# A helical minibinder against Nocardia ferredoxin

This site on a Nocardia ferredoxin poses a mixed chemical problem. Its helices display small alanines among polar and charged side chains, so a binder has to cover nonpolar surface while accommodating groups that would otherwise bond with water. All structures and outcomes here are computed, and experiments might show something different.

Target sequence: MTDLTIQNAINHLLGCHRRCEHQITESLGRGGEHATARHVQTLRDCSELCRVAGDMLDRNSEWDSRVCELTARVCTDTAERCDRLGETACASVCRAAAEACHAFVSAAAV

Starting binder, 86 residues: QLPRIAKIAYFVLAANVAALGPEGYRVAKKHEQSFKEAESYEEVDQALVAVKRELSSRGFDEEQLQRIVDEAREFIRQLAEKRARN

Computed backbone of the complex, before any changes:
Amino acid sequence: MTDLTIQNAINHLLGCHRRCEHQITESLGRGGEHATARHVQTLRDCSELCRVAGDMLDRNSEWDSRVCELTARVCTDTAERCDRLGETACASVCRAAAEACHAFVSAAAV
Amino acid sequence: QLPRIAKIAYFVLAANVAALGPEGYRVAKKHEQSFKEAESYEEVDQALVAVKRELSSRGFDEEQLQRIVDEAREFIRQLAEKRARN
């Protein structure tokens, strides 16, 4: 029954991973507040966690709910930071991934 | 349980419209309470249609919105069927 939420989450997580990686390059090129170590680290953490969570979902890991709960929180925080810097496309993709993680976690709860 | 199914439907819808941009997310959040207050599958469906209608009125692609709503409906249907079998 969670198969549909699994695929939905994998698709959004892959999109978020890719967008965050692209955003790092764009943000470094813009400089200033976009290129701070803290912001780049935030994007890197979100990118890496999205990839890991997507991979775990793809193999039906027993840890899927826990990693998705964490990933949703990180994606939400990253979206807020991106919004404050006007990086709106990245913020939107991160929010989509967070909501997809919430859908999966909700479906997995018995 | 209807509350859990309504929550899943909301999150699936929210994920897919949020991907369309900040307006999609904002409209989904605006309607979140309707999903929480739903007391029937019909009310959940009404909430889905309401989000689609508002986004359509803001110029979002009707076919894309319909696919998003249909996907959420499929989640509801499959979850309801699984419960009936169990």

Target residues are always labelled as such, and all others belong to the binder. Each design is built on and compared with the current lead, initially the starting binder.

## Helix 1 along the target's C-terminal helix

I8L changes a helix 1 isoleucine that rests against target S106 and A107. The mutation leaves the design a far weaker binder in the prediction, with no reliable bound arrangement. The two side chains are isomers, so shape is the likely issue: leucine branches farther from the backbone. The starting binder remains the current lead.

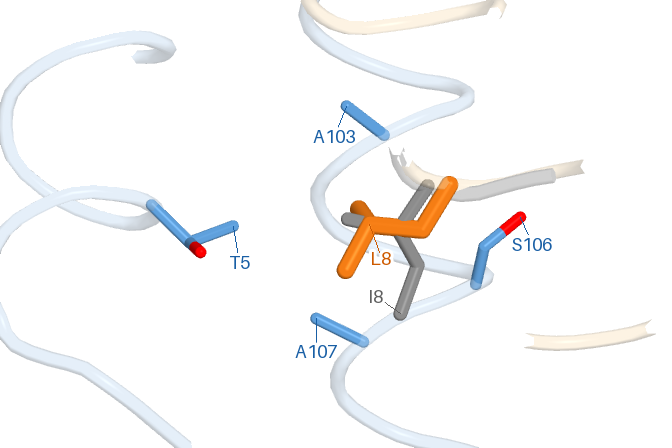
I8L beside target T5, A103, S106 and A107, with the old side chain gray, the new one orange and target residues blue. Each close-up shows one of several predicted models, with close polar atoms joined by dashes; the discussion ignores those that don't recur across predictions.

F11I replaces the ring that covers target H102 and A103. Its predicted annotation is strongly affinity-reducing. The binder cannot be placed with confidence, and the mutation is dropped. A side chain branched at its β-carbon may fit poorly where a flat ring lay.

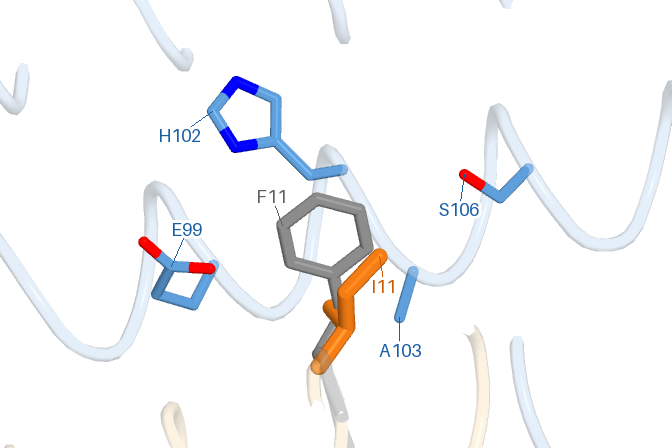
F11I with target E99, H102, A103 and S106.

R4M/I8L removes an arginine that hydrogen-bonds to the backbone of target A109 and V110, and again alters the contact with target S106 and A107. The binder ends up binding far worse in the model, without a dependable pose. Since I8L alone does the same, the effect of methionine cannot be separated.

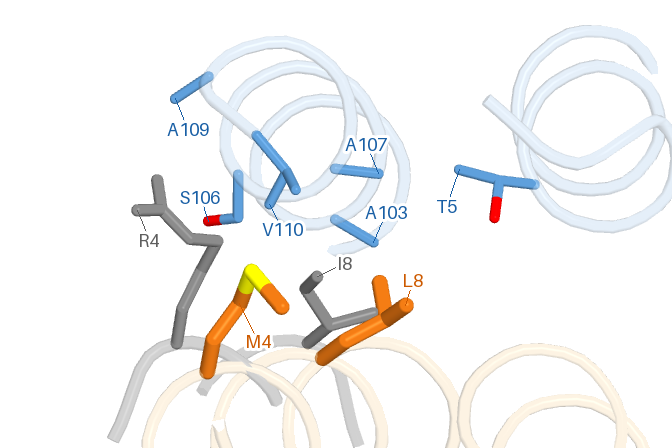
R4M/I8L with target T5, A103, S106, A107, A109 and V110.

A18Y enlarges an alanine lying against target R95 and A96. It leaves a much weaker predicted binder, whose position on the target is uncertain. Space that holds a methyl group probably cannot take a phenol ring, and A18 stays.

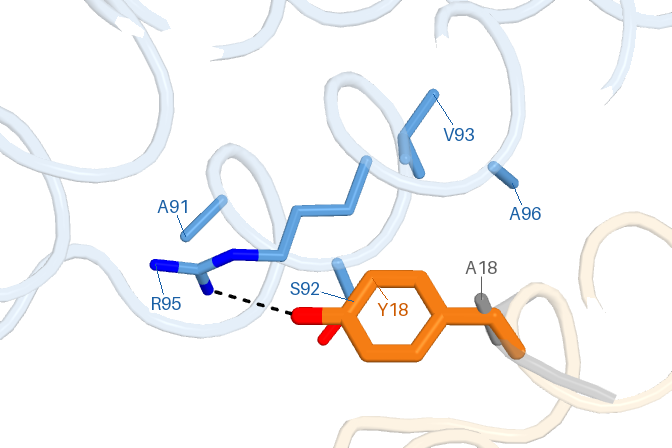
A18Y with target A91, S92, V93, R95 and A96.

## Where helices 1 and 4 meet the target

I8T/R83A changes the isoleucine on target S106 and A107, along with a helix 4 arginine that has no lasting target contact. The computed annotation is strongly affinity-enhancing, and this design becomes the current lead. T8 hydrogen-bonds to target S106 while still touching target A107, and A83 only grazes target V110. Elsewhere, R4 settles against target A109 and L79 against target A107 and V110, while K7 leaves target S106. Threonine keeps isoleucine's β-branch and adds a hydroxyl suited to a serine neighbor. That is a plausible explanation, although neither mutation is tested alone.

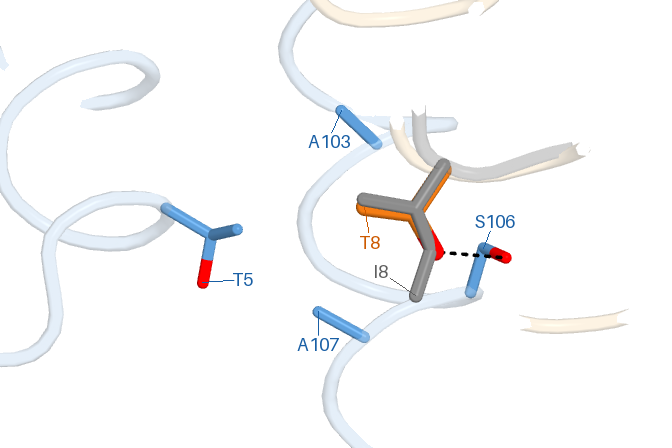
I8T with target T5, A103, S106 and A107.

V12F replaces a helix 1 valine that hardly reaches target A103. The binder is predicted to end up binding better, so F12 joins the current lead. The ring lies against target N8, and N16 gains a hydrogen bond to that same residue. F75 loses contact with target N8, and Q78 with target L4. The larger side chain probably fills space that valine leaves open.

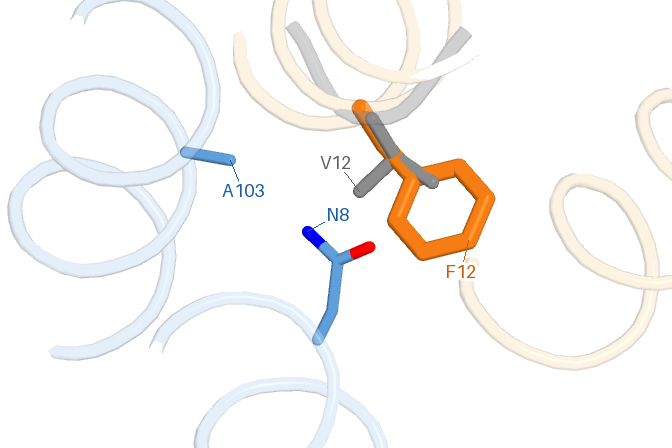
V12F with target N8 and A103.

F75P alters the helix 4 residue covering target L4 and T5. It leaves the design a far weaker binder in the model and is set aside. P75 merely brushes target T2, and contacts shift along helix 1. T8 trades its hydrogen bond with target S106 for one to the backbone of target A107, and N16 loses its bond to target H12. Proline lacks a backbone NH and may distort the helix, besides removing nonpolar cover.

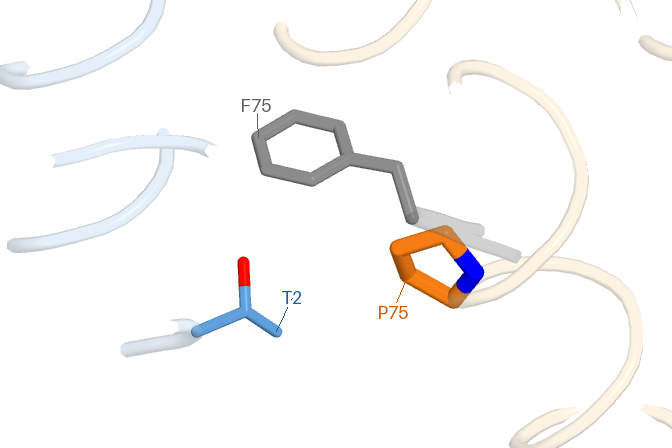
F75P near target T2, with the old binder laid onto the new pose.

## The rim and center of the binding face

R4F changes the arginine that now lies along target A109 and V110. Its annotation is affinity-reducing, as modelled, so R4 stays. F4 retains only the contact with target A109. A flexible, positive side chain may suit the exposed end of the target chain better than a rigid ring.

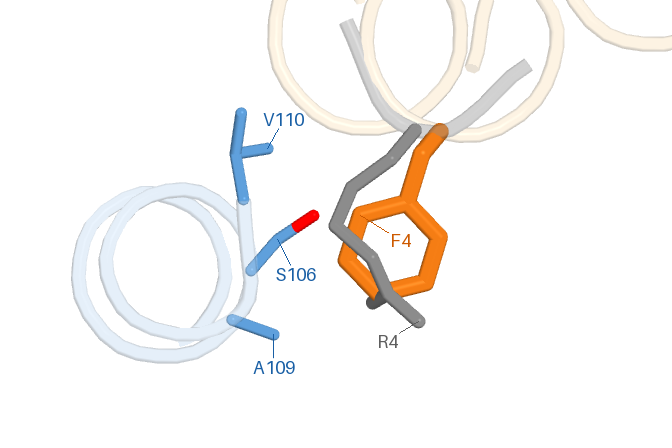
R4F with target S106, A109 and V110.

A15Q lengthens a helix 1 alanine tucked among target H12, E99 and A100. The binder ends up with far worse predicted binding, and A15 is kept. Glutamine touches the same residues and F12 reaches target L4, but N16 loses its hydrogen bond to target N8 and E74 leaves target L4. The added bulk probably disturbs the close approach of the helices.

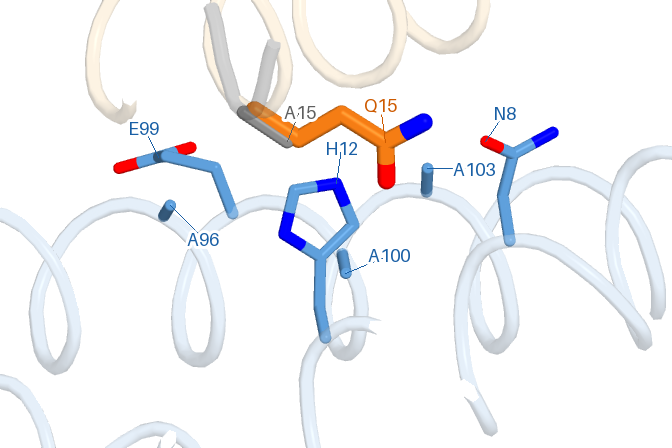
A15Q with target N8, H12, A96, E99, A100 and A103.

F12S/Y25W removes the ring on target N8 and enlarges a helix 2 tyrosine resting on target R95 and E99. The pair leaves a much weaker binder by prediction and is dropped. W25 keeps tyrosine's partners, whereas S12 scarcely meets target A103. Among other shifts, N16 loses its bond to target N8 and F11 comes off target S106. Losing the F12 ring is a likely cause, given V12F, but tryptophan may also contribute.

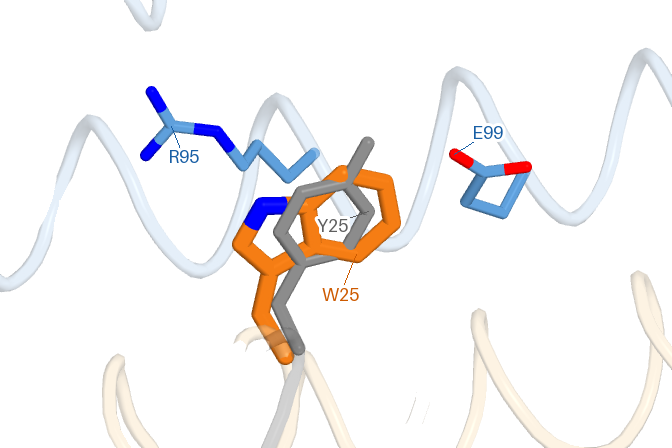
Y25W with target R95 and E99.

R4K puts a different positive side chain in place of the arginine on target A109 and V110. The predicted annotation is affinity-neutral, and the current lead keeps R4. K4 hydrogen-bonds to the backbone of target A109 and touches target V110, which I5 now also reaches. Lysine seems to preserve the length, flexibility and charge useful at this rim.

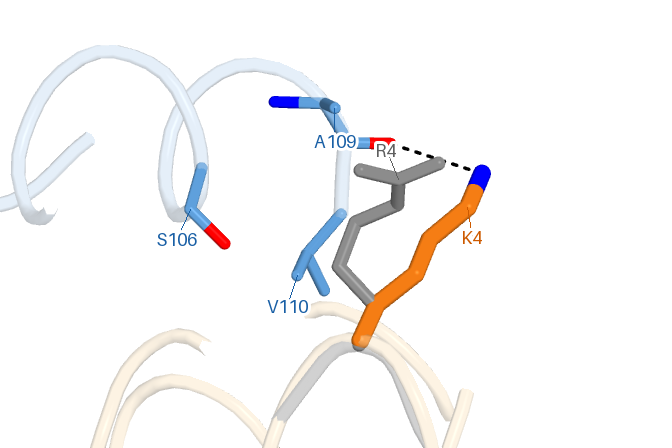
R4K with target S106, A109 and V110.

## Contacts with the target's terminal helices

F11I/F75R replaces the ring on target H102, A103 and S106 and the ring on target L4 and T5. The binder is expected to end up binding far worse, and no trustworthy complex emerges. F11I is already damaging in the starting binder, so this design says little about arginine at position 75. Neither mutation is kept.

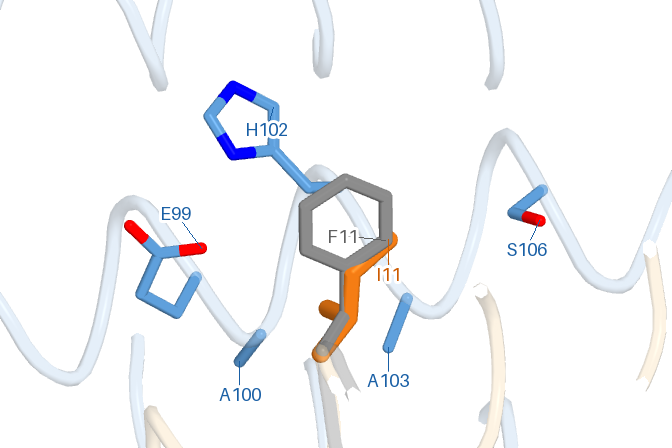
F11I with target E99, A100, H102, A103 and S106, the variant laid onto the earlier design's pose.

T8H replaces the threonine that hydrogen-bonds to target S106 and touches target A107. It leaves a far weaker modelled binder, so T8 stays. Histidine contacts target T5, A103 and A107 and bonds to the backbone of target A103. However, the bond to target S106 is gone, F11 leaves that serine, and K82 no longer lies against target V110. As with leucine, bulk farther from the backbone appears to fit poorly here.

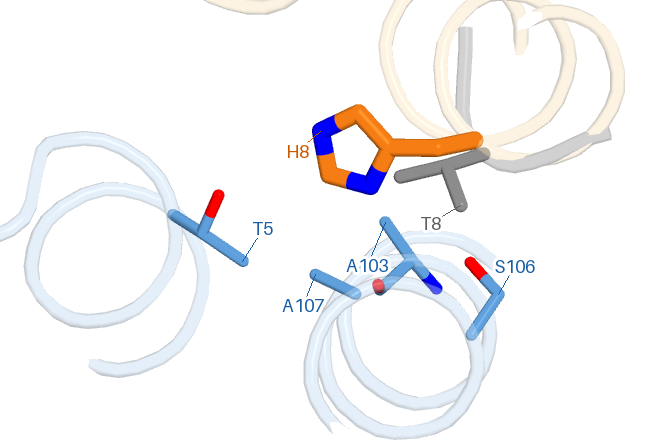
T8H with target T5, A103, S106 and A107.

K82R changes a helix 4 lysine that touches target V110 and hydrogen-bonds to its backbone. The computed annotation is affinity-neutral, and K82 is retained. Arginine forms a salt bridge with target D3, bonds to the backbone of target A107 and still touches target V110. The contacts alone do not explain the lack of gain, though exposed salt bridges often barely repay the cost of shedding water.

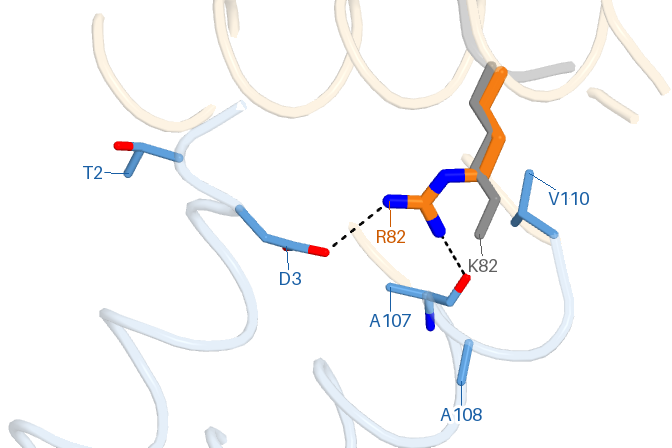
K82R with target T2, D3, A107, A108 and V110.

F11N substitutes a small amide for the ring on target H102, A103 and S106. The binder ends up binding worse in the prediction, and F11 stays. N11 still meets target H102 and A103 and adds a hydrogen bond to target E99, but no longer lies against target S106. Its planar amide may fit where isoleucine does not, while covering less surface than phenylalanine.

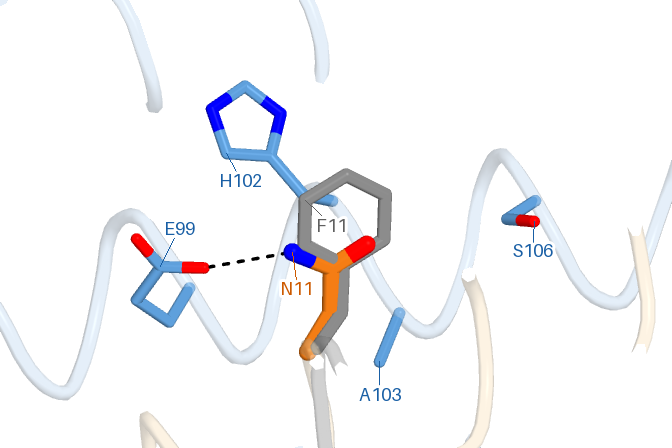
F11N with target E99, H102, A103 and S106.

F75L exchanges the ring on target L4 and T5 for a smaller aliphatic side chain. It leaves the design a stronger predicted binder and joins the current lead. L75 touches the same residues, so the contacts do not explain the gain. Leucine may simply nest more easily against this patch.

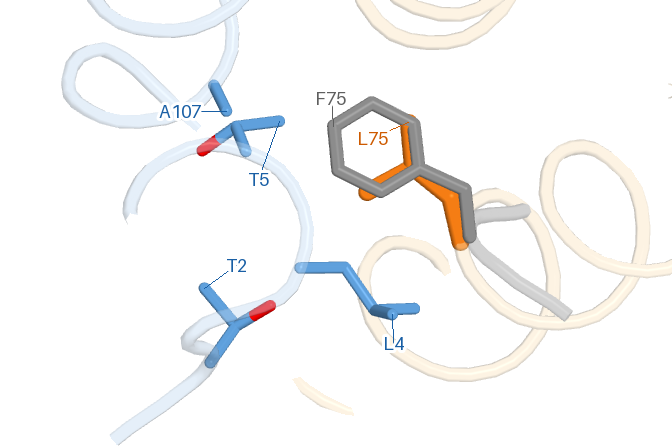
F75L with target T2, L4, T5 and A107.

## The whole interface

The best design overall is I8T/V12F/F75L/R83A. It has a confidently modelled interface and is predicted to bind far better than the starting binder.

Final sequence: QLPRIAKTAYFFLAANVAALGPEGYRVAKKHEQSFKEAESYEEVDQALVAVKRELSSRGFDEEQLQRIVDEARELIRQLAEKAARN

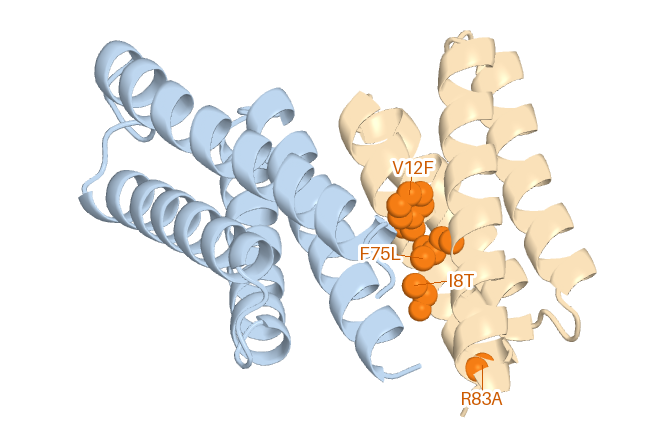
The final complex, with the target pale blue, the binder pale orange and side chains that differ from the start as orange spheres.

The predictions favor a closely fitted helix 1. It carries a compact, β-branched residue at position 8, with threonine able to bond to target S106, and aromatic rings at 11 and 12, over target H102 and A103 and target N8 respectively. Positions 15 and 18 do best kept small, while N16 supplies hydrogen bonds to target N8 and H12.

Around this core, they favor leucine at 75 against target L4 and T5, and accept either lysine or arginine at 4 and 82 near the target's C-terminus. Y25 and L79 add packing, though neither is varied alone. The predictions disfavor leucine or histidine at 8, isoleucine or asparagine at 11, added bulk at 15 or 18, phenylalanine at 4 and proline at 75.